A minibinder against Thiomonas cytochrome c

Target, cytochrome c from Thiomonas (possibly one domain of it): MTLLKSLSLTVAGVLFTVGMAQAAPSAAISAKFGVCFACHGVDGHAILPTYPNLAGQNKDYLVQTLREFRDGKRPNDVMGPMAKPLSNNDIDEVAMYFADIKPGKK

Starting binder, 74 residues: SPEEDAAIELMMALFMASVKAAEDPEMLEIYLKIFLRMMKEVPEEFPPSKKVKKKAEEYAKYIKEKAKRKKAQQ

Here is the predicted structure of the unmutated complex.
């Protein structure tokens, strides 16, 4: 009985640690990209079913799409204004952030 | 539920991080419109507690007042 209880506590501790591997973004990242995370999730899983999940999408697709929103080539009354203040560096940074998220994670 | 409240509070806190950094009154007005749209859509999927609803109203007021201040400074 004692051995089984110790094993259960060890497994639970490992699962808890692994489940928290998705680190919160820094204050600097949140200041720049907070509105992105509010809709698309810090883990790239959107808060509402009408917003696309971004976790693990191809970086070049995300870059192209964000530039198209910003430049008006892909009209959208939400993503256009959201993309408007983004520099090319900002677009590369946030696209890399979402592309690097593994889509099968919790 | 407490889990849904926590998710909504995290969403609002992340949104507000960008609001607090924003200086352009036209961007702040856009942020207000989007925040209010989310506050209509989120309760349909995740009904908020009274505490979370009150916090959302306080944040909307903050965004509106910041937009007015920045516009007056133009």
């Amino acid at each position: 009985m004692t051995l089984l209880k110790s094993l259960s506590l060890t497994v639970a501790g490992v699962l808890f640690t692994v489940g928290m591997a998705q680190a919160a973004p820094s204050a600097a990242i949140s200041a720049k990209f907070g509105v992105c995370f509010a809709c698309h999730g810090v883990d790239g899983h959107a808060i509402l079913p009408t917003y696309p999940n971004l976790a693990g999408q191809n970086k070049d697709y995300l870059v192209q799409t964000l530039r198209e929103f910003r430049d008006g080539k892909r009209p959208n009354d939400v993503m256009g204004p959201m993309a408007k203040p983004l520099s090319n560096n900002d677009i590369d940074e946030v696209a890399m952030y979402f592309a690097d998220i593994k889509p099968g994670k919790k | 539920s407490p889990e849904e409240d926590a998710a909504i509070e995290l969403m609002m806190a992340l949104f507000m991080a960008s609001v607090k950094a924003a200086e352009d009154p036209e961007m702040l007005e856009i942020y207000l419109k989007i925040f209010l749209r989310m506050m209509k859509e989120v309760p349909e999927e995740f009904p908020p507690s009274k505490k979370v609803k009150k916090k959302a109203e306080e944040y909307a007021k903050y965004i509106k007042e910041k937009a007015k201040r920045k516009k007056a400074q133009q």

The site on the target was largely nonpolar, comprising a helical stretch from Ser30 to Cys39, a loop bearing Ile47, Leu48, Pro49 and Tyr51, and a patch around Val78, Pro81 and Met82. The binder's first helix lay along the helical stretch, while its second reached across the patch to the loop. All structures and binding outcomes here were computed, and none was measured in an assay.

The first trial made M38L and F46L, in the binder's second helix and the loop beyond it, and the target was predicted to be bound better than by the starting design. Leu38 kept methionine's contact with the target's Cys39 and traded Ala38 for Tyr51. Leu46 touched the target's Ile47, where phenylalanine had also reached Leu48. The less flexible leucine at 38 may have fitted more snugly, though either change could have been responsible. Both entered the working design.

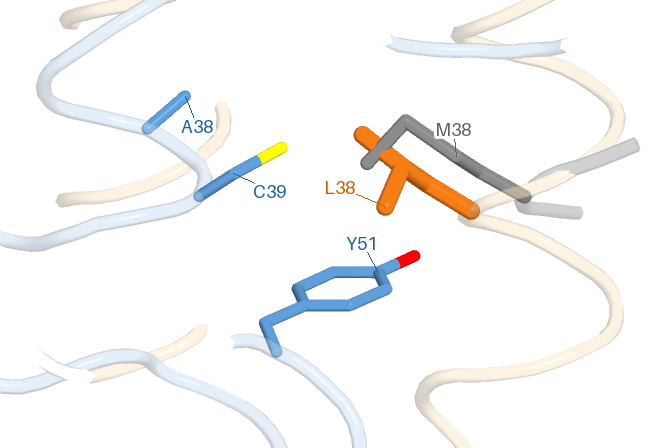
M38L beside the target's Ala38, Cys39 and Tyr51, with the old side chain gray, the new one orange and target residues blue. Here and below, any dashes link polar atoms that lie close in one sampled model; a bond that most other predictions lack is treated as absent in the text.

From what the model said, A17V with V42L likely diminished binding greatly. In the first helix, Val17 rested on the target's Ser30 as alanine had. In the second, Leu42 only grazed the target's Leu48, against which valine had packed, and binder Leu46 lost the target's Ile47. Extra bulk may have pushed the surfaces apart, and the pair was dropped.

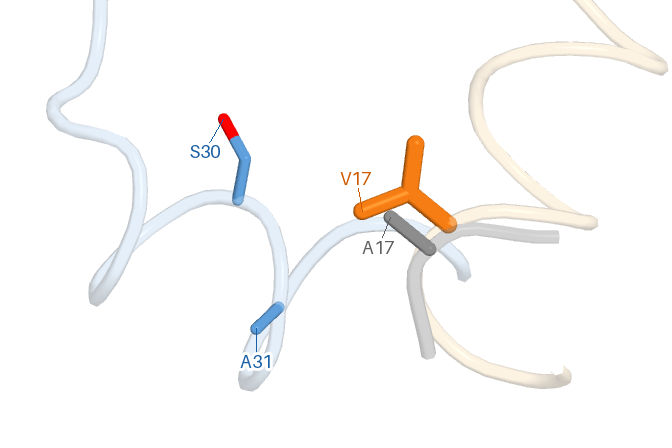
A17V with the target's Ser30 and Ala31.

F15L, in the first helix, made the binder a worse partner in the prediction and was not kept. Leucine met the same target residues as phenylalanine, Val35 and Ala38, but neighboring binder Ser18 stopped packing against Val35. The broad ring probably filled this nonpolar spot more completely.

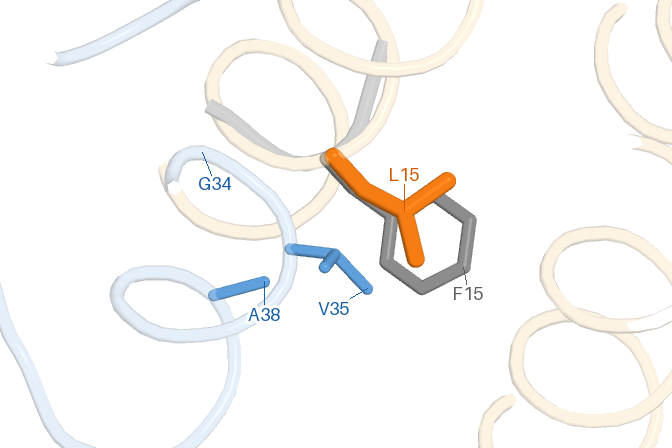
F15L with the target's Gly34, Val35 and Ala38.

Following S18W, the target was expected to be bound far worse than by the working design. Binder Ser18 had nestled against the target's Val35, hydrogen bonding to the backbone of Ser30, Ala31, Gly34 and Val35. With tryptophan, the model could not place the binder reliably. An indole presumably had no room so near the main chain, and serine stayed.

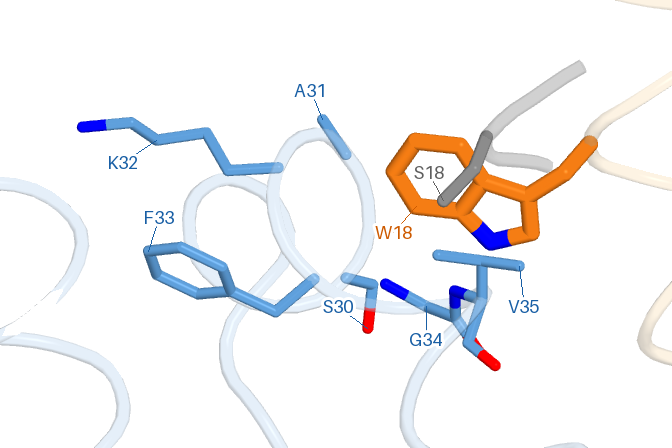
S18W with the target's Ser30 through Val35.

The model suggested that S18E with I30E likely weakened binding severely. No dependable complex emerged, so only the old contacts could guide a reading. One glutamate replaced the serine held against the target backbone, and the other replaced a second-helix isoleucine resting on the target's Pro81. Burying a charge at either place could have been costly, and neither change was retained.

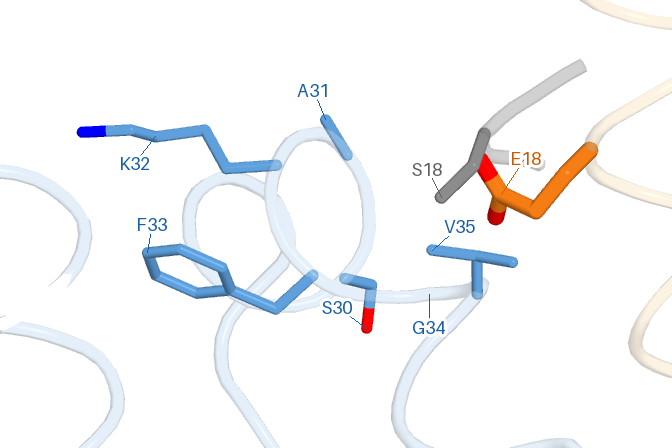
S18E with the target's Ser30 through Val35.

M11Q and E41D together made the binder much poorer by prediction, and were discarded. Met11, in the first helix, had lain against the target's Ala38 and Ile47, while Glu41, in the second, had hydrogen bonded to its Tyr51. The variant's placement was uncertain. Glutamine may have been too polar for that nonpolar surface, or aspartate too short to reach the tyrosine.

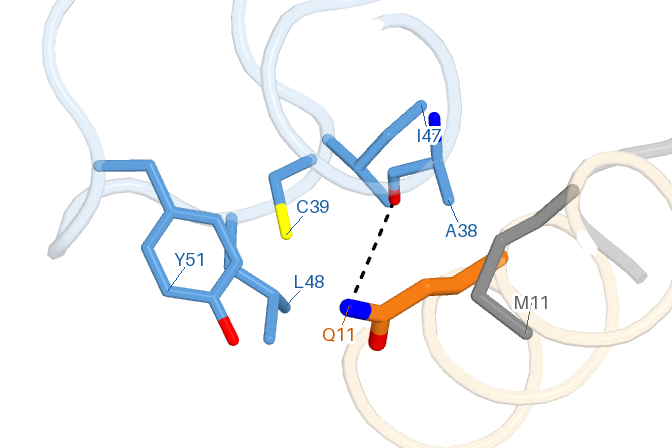
M11Q with the target's Ala38, Cys39, Ile47, Leu48 and Tyr51.

After I30L and K33N, both in the second helix, modelled binding fell below that of the working design, which stood. Leu30 covered the target's Pro81 as isoleucine had, and neither lysine nor asparagine at 33 made lasting contact. The contacts did not explain the loss.

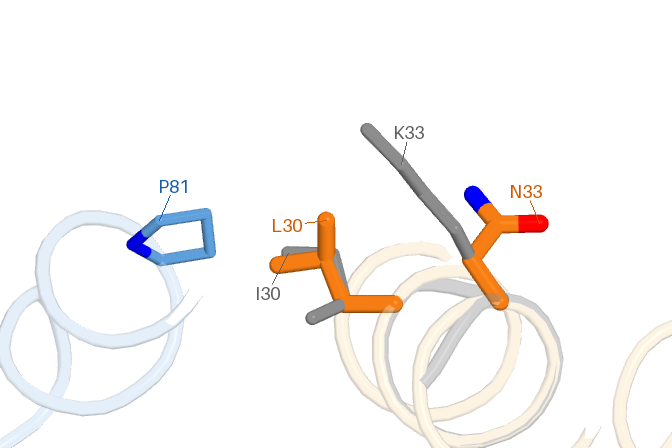
I30L and K33N near the target's Pro81, with the old binder superposed on the new pose.

According to the model, K33R with L46V likely reduced binding. Arg33 brushed the target's Pro81, where lysine had made no stable contact, while Val46 gave up leucine's hold on the target's Ile47. Valine's shorter reach was a plausible cause, though not one tested alone. The pair was set aside.

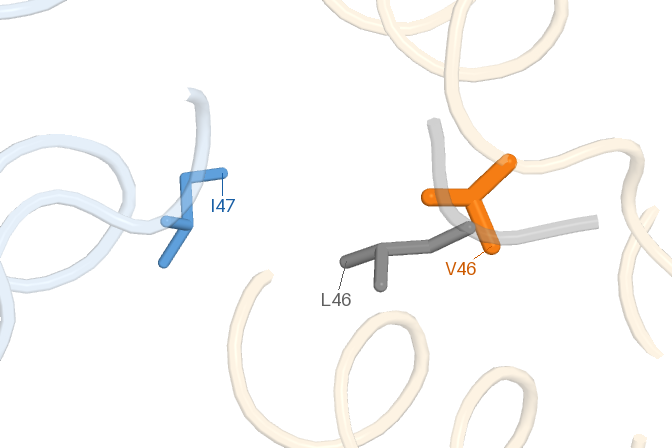
L46V with the target's Ile47.

A21L with I30L gave a binder predicted to hold the target far less well, and it too was dropped. Leu21, in the first helix, still met the target's Ala31, and Leu30 still met its Pro81. Since the earlier pair containing I30L had cost less, crowding at 21 was a reasonable suspicion, although the contacts themselves did not show it.

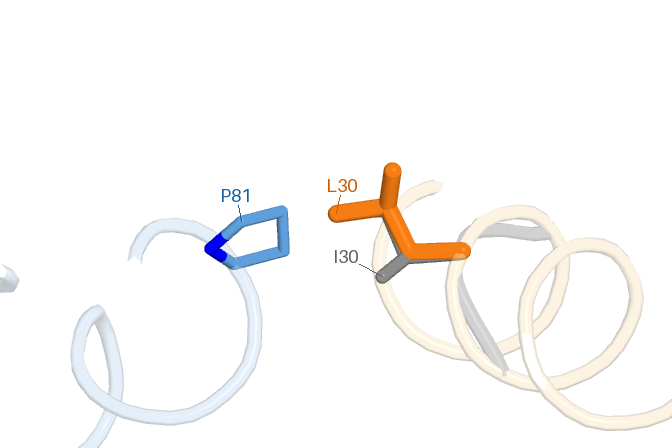
I30L beside the target's Pro81, with the old binder superposed on the new pose.

Following F15N and S18Q, the target was computed to be bound much worse than by the working design, and no trustworthy arrangement was found. Asparagine removed the ring that had covered the target's Val35 and Ala38, and glutamine put a longer side chain where serine had met the backbone. Either could have unseated the first helix, and both were rejected.

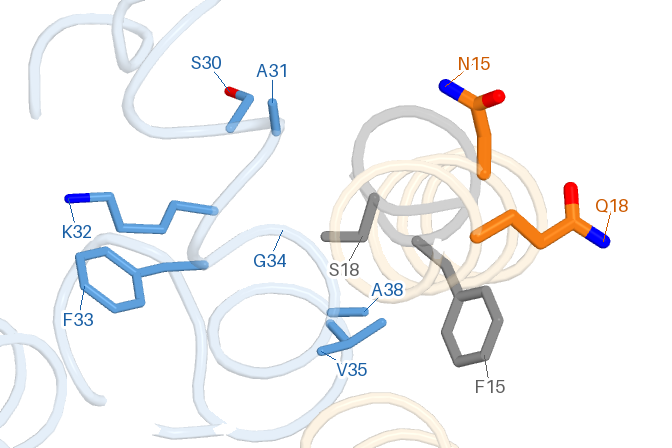
S18Q and F15N with the target's Ser30 through Val35 and Ala38, the variant superposed on the earlier design's pose.

In the model's view, M11N with L14V likely diminished binding sharply. Asn11 only skimmed the target's Phe37, Ala38 and Ile47. Val14 kept the target's Gly34 and Phe37 and gained Pro25, but lost leucine's contacts with Ala38 and Val42. Further off, binder Ser18 stopped packing on Val35, and binder Glu45 left Leu48 and Pro49. Shortening these first-helix side chains apparently loosened the wider interface, so the originals remained.

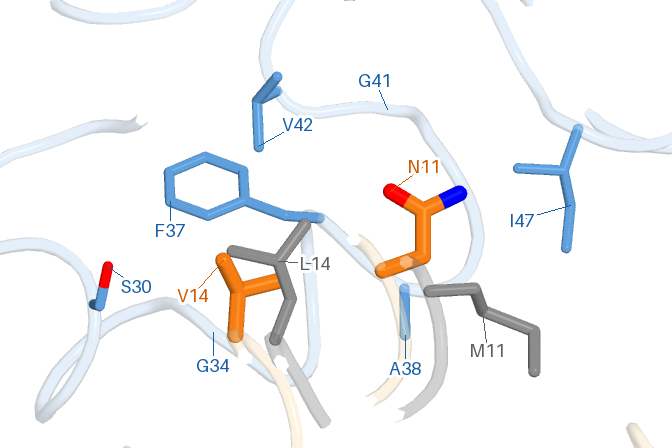
L14V and M11N among target residues including Gly34, Phe37, Ala38, Val42 and Ile47.

E45H, at the end of the second helix, made the binder a better partner in the prediction. Histidine lay against the target's Leu48 and Pro49, just as glutamate had. A flat, mostly neutral ring probably suited these nonpolar neighbors better than a carboxylate did. His45 joined the working design.

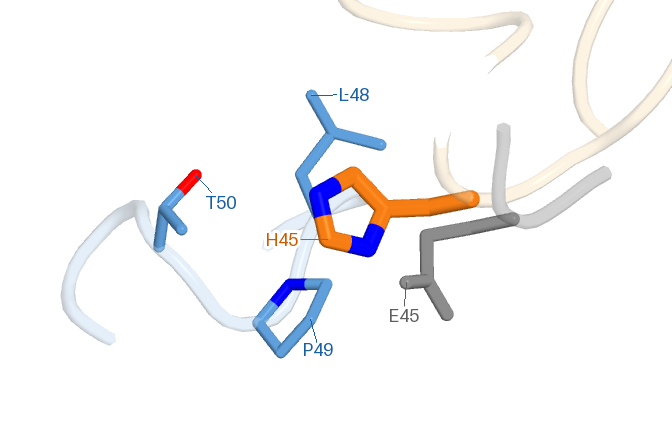
E45H with the target's Leu48, Pro49 and Thr50.

With A7I and L46D, the target was expected to be bound far more weakly than by the working design. Ile7, early in the first helix, packed against the target's Ile47, which alanine had only grazed, but Asp46 lost leucine's contact with that same residue. As with valine at 46, losing this contact may have mattered, now with a charge added. Neither change was carried on.

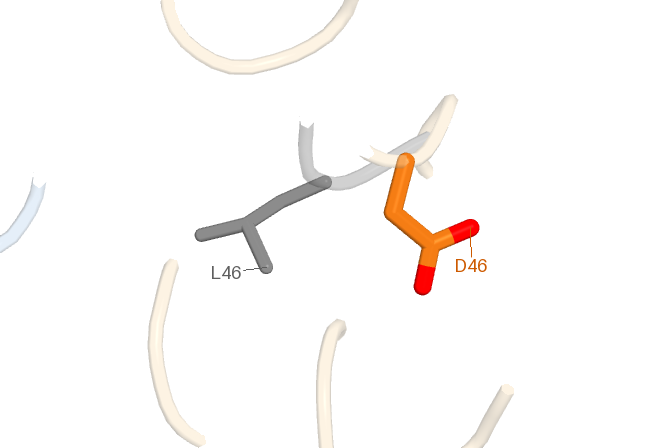
L46D, with the old binder superposed on the new pose and no target residue close enough to draw.

The model indicated that S18D with E41A likely cut binding substantially. Asp18 kept hydrogen bonds to the backbone of the target's Gly34 and Val35 but lost those to Ser30 and Ala31, from which binder Ala17 and Ala21 also withdrew. Ala41 forfeited the bond to the target's Tyr51 and merely brushed Leu48. A carboxylate cannot donate hydrogen bonds as a hydroxyl can, which may explain part of the loss. The pair was dropped.

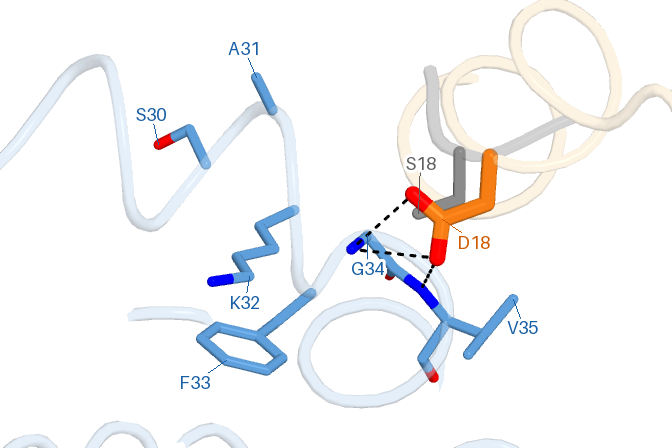
S18D with the target's Ser30 through Val35.

A7K with S18T improved the binder's predicted hold on the target. Lys7 only grazed the target's Ile47, as alanine had. Thr18 preserved serine's backbone hydrogen bonds and its packing on the target's Val35, though not its packing on Gly34. Threonine retains the hydroxyl and adds a methyl, which may have improved the fit, but its contribution was not isolated. Both changes were kept.

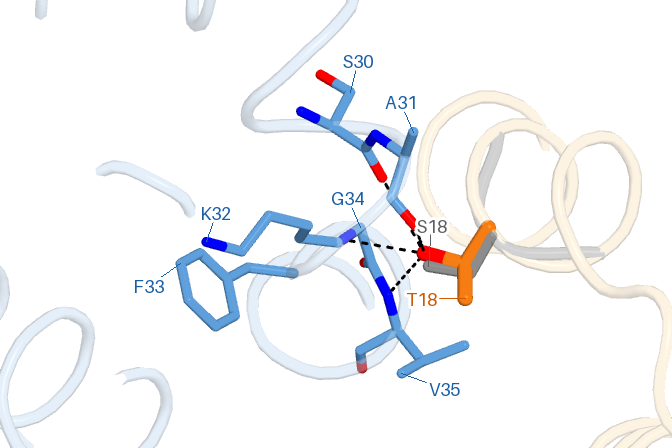
S18T with the target's Ser30 through Val35, the old binder superposed on the new pose.

Following L10E and I34Q, the target was predicted to be bound better than by the working design. Glu10, in the first helix, lightly touched the target's Val42, where leucine had made no lasting contact. Gln34, in the second, kept isoleucine's contact with the target's Met82 and exchanged packing on Val78 for a hydrogen bond to the Asp77 backbone. That bond offered a plausible reason, although Glu10 could also have helped. Both were adopted.

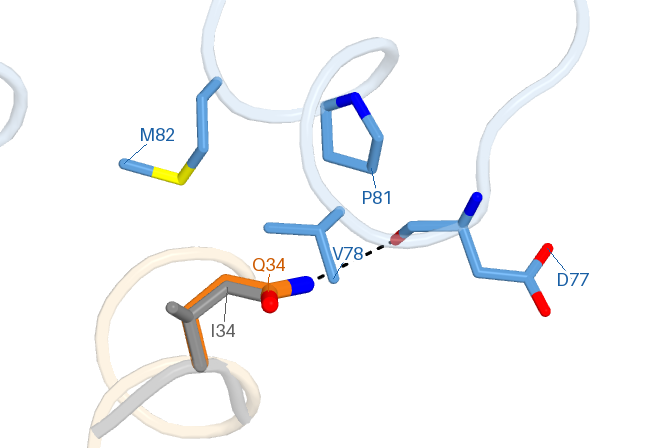
I34Q with the target's Asp77, Val78, Pro81 and Met82.

This was the best design of the run, carrying A7K, L10E, S18T, I34Q, M38L, E45H and L46 in place of Phe46. It was predicted to bind far better than the starting design. Its confidently modelled interface also included a salt bridge from the unchanged binder Glu26 to the target's Lys84.

Final binder: SPEEDAKIEEMMALFMATVKAAEDPEMLEIYLKQFLRLMKEVPEHLPPSKKVKKKAEEYAKYIKEKAKRKKAQQ

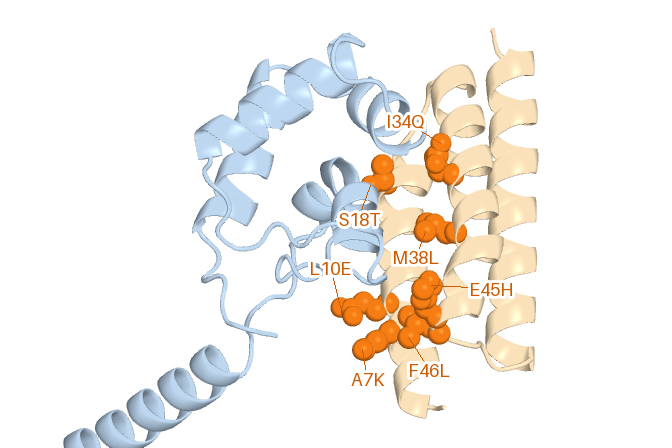
The final complex, target pale blue and binder pale orange, with side chains that differ from the start as orange spheres.

On the binder's first helix, the predictions favored a small hydroxyl side chain at 18, against the target backbone between Ser30 and Val35. Around it they favored substantial nonpolar residues, Met11, Leu14 and Phe15, with alanines at 17 and 21. On the second helix and following loop, they favored Ile30 on the target's Pro81, Gln34 reaching its Asp77 backbone, Leu38 and Glu41 at its Tyr51, Val42 and His45 on its Leu48, and Leu46 on its Ile47. They argued against long, bulky or charged residues at 18, extra bulk at 17, 21 or 42, and shorter or polar replacements at 11, 14, 15 and 46. Most of these preferences came from paired changes, and only those for Phe15 over leucine, His45 over glutamate and Ser18 over tryptophan were tested singly.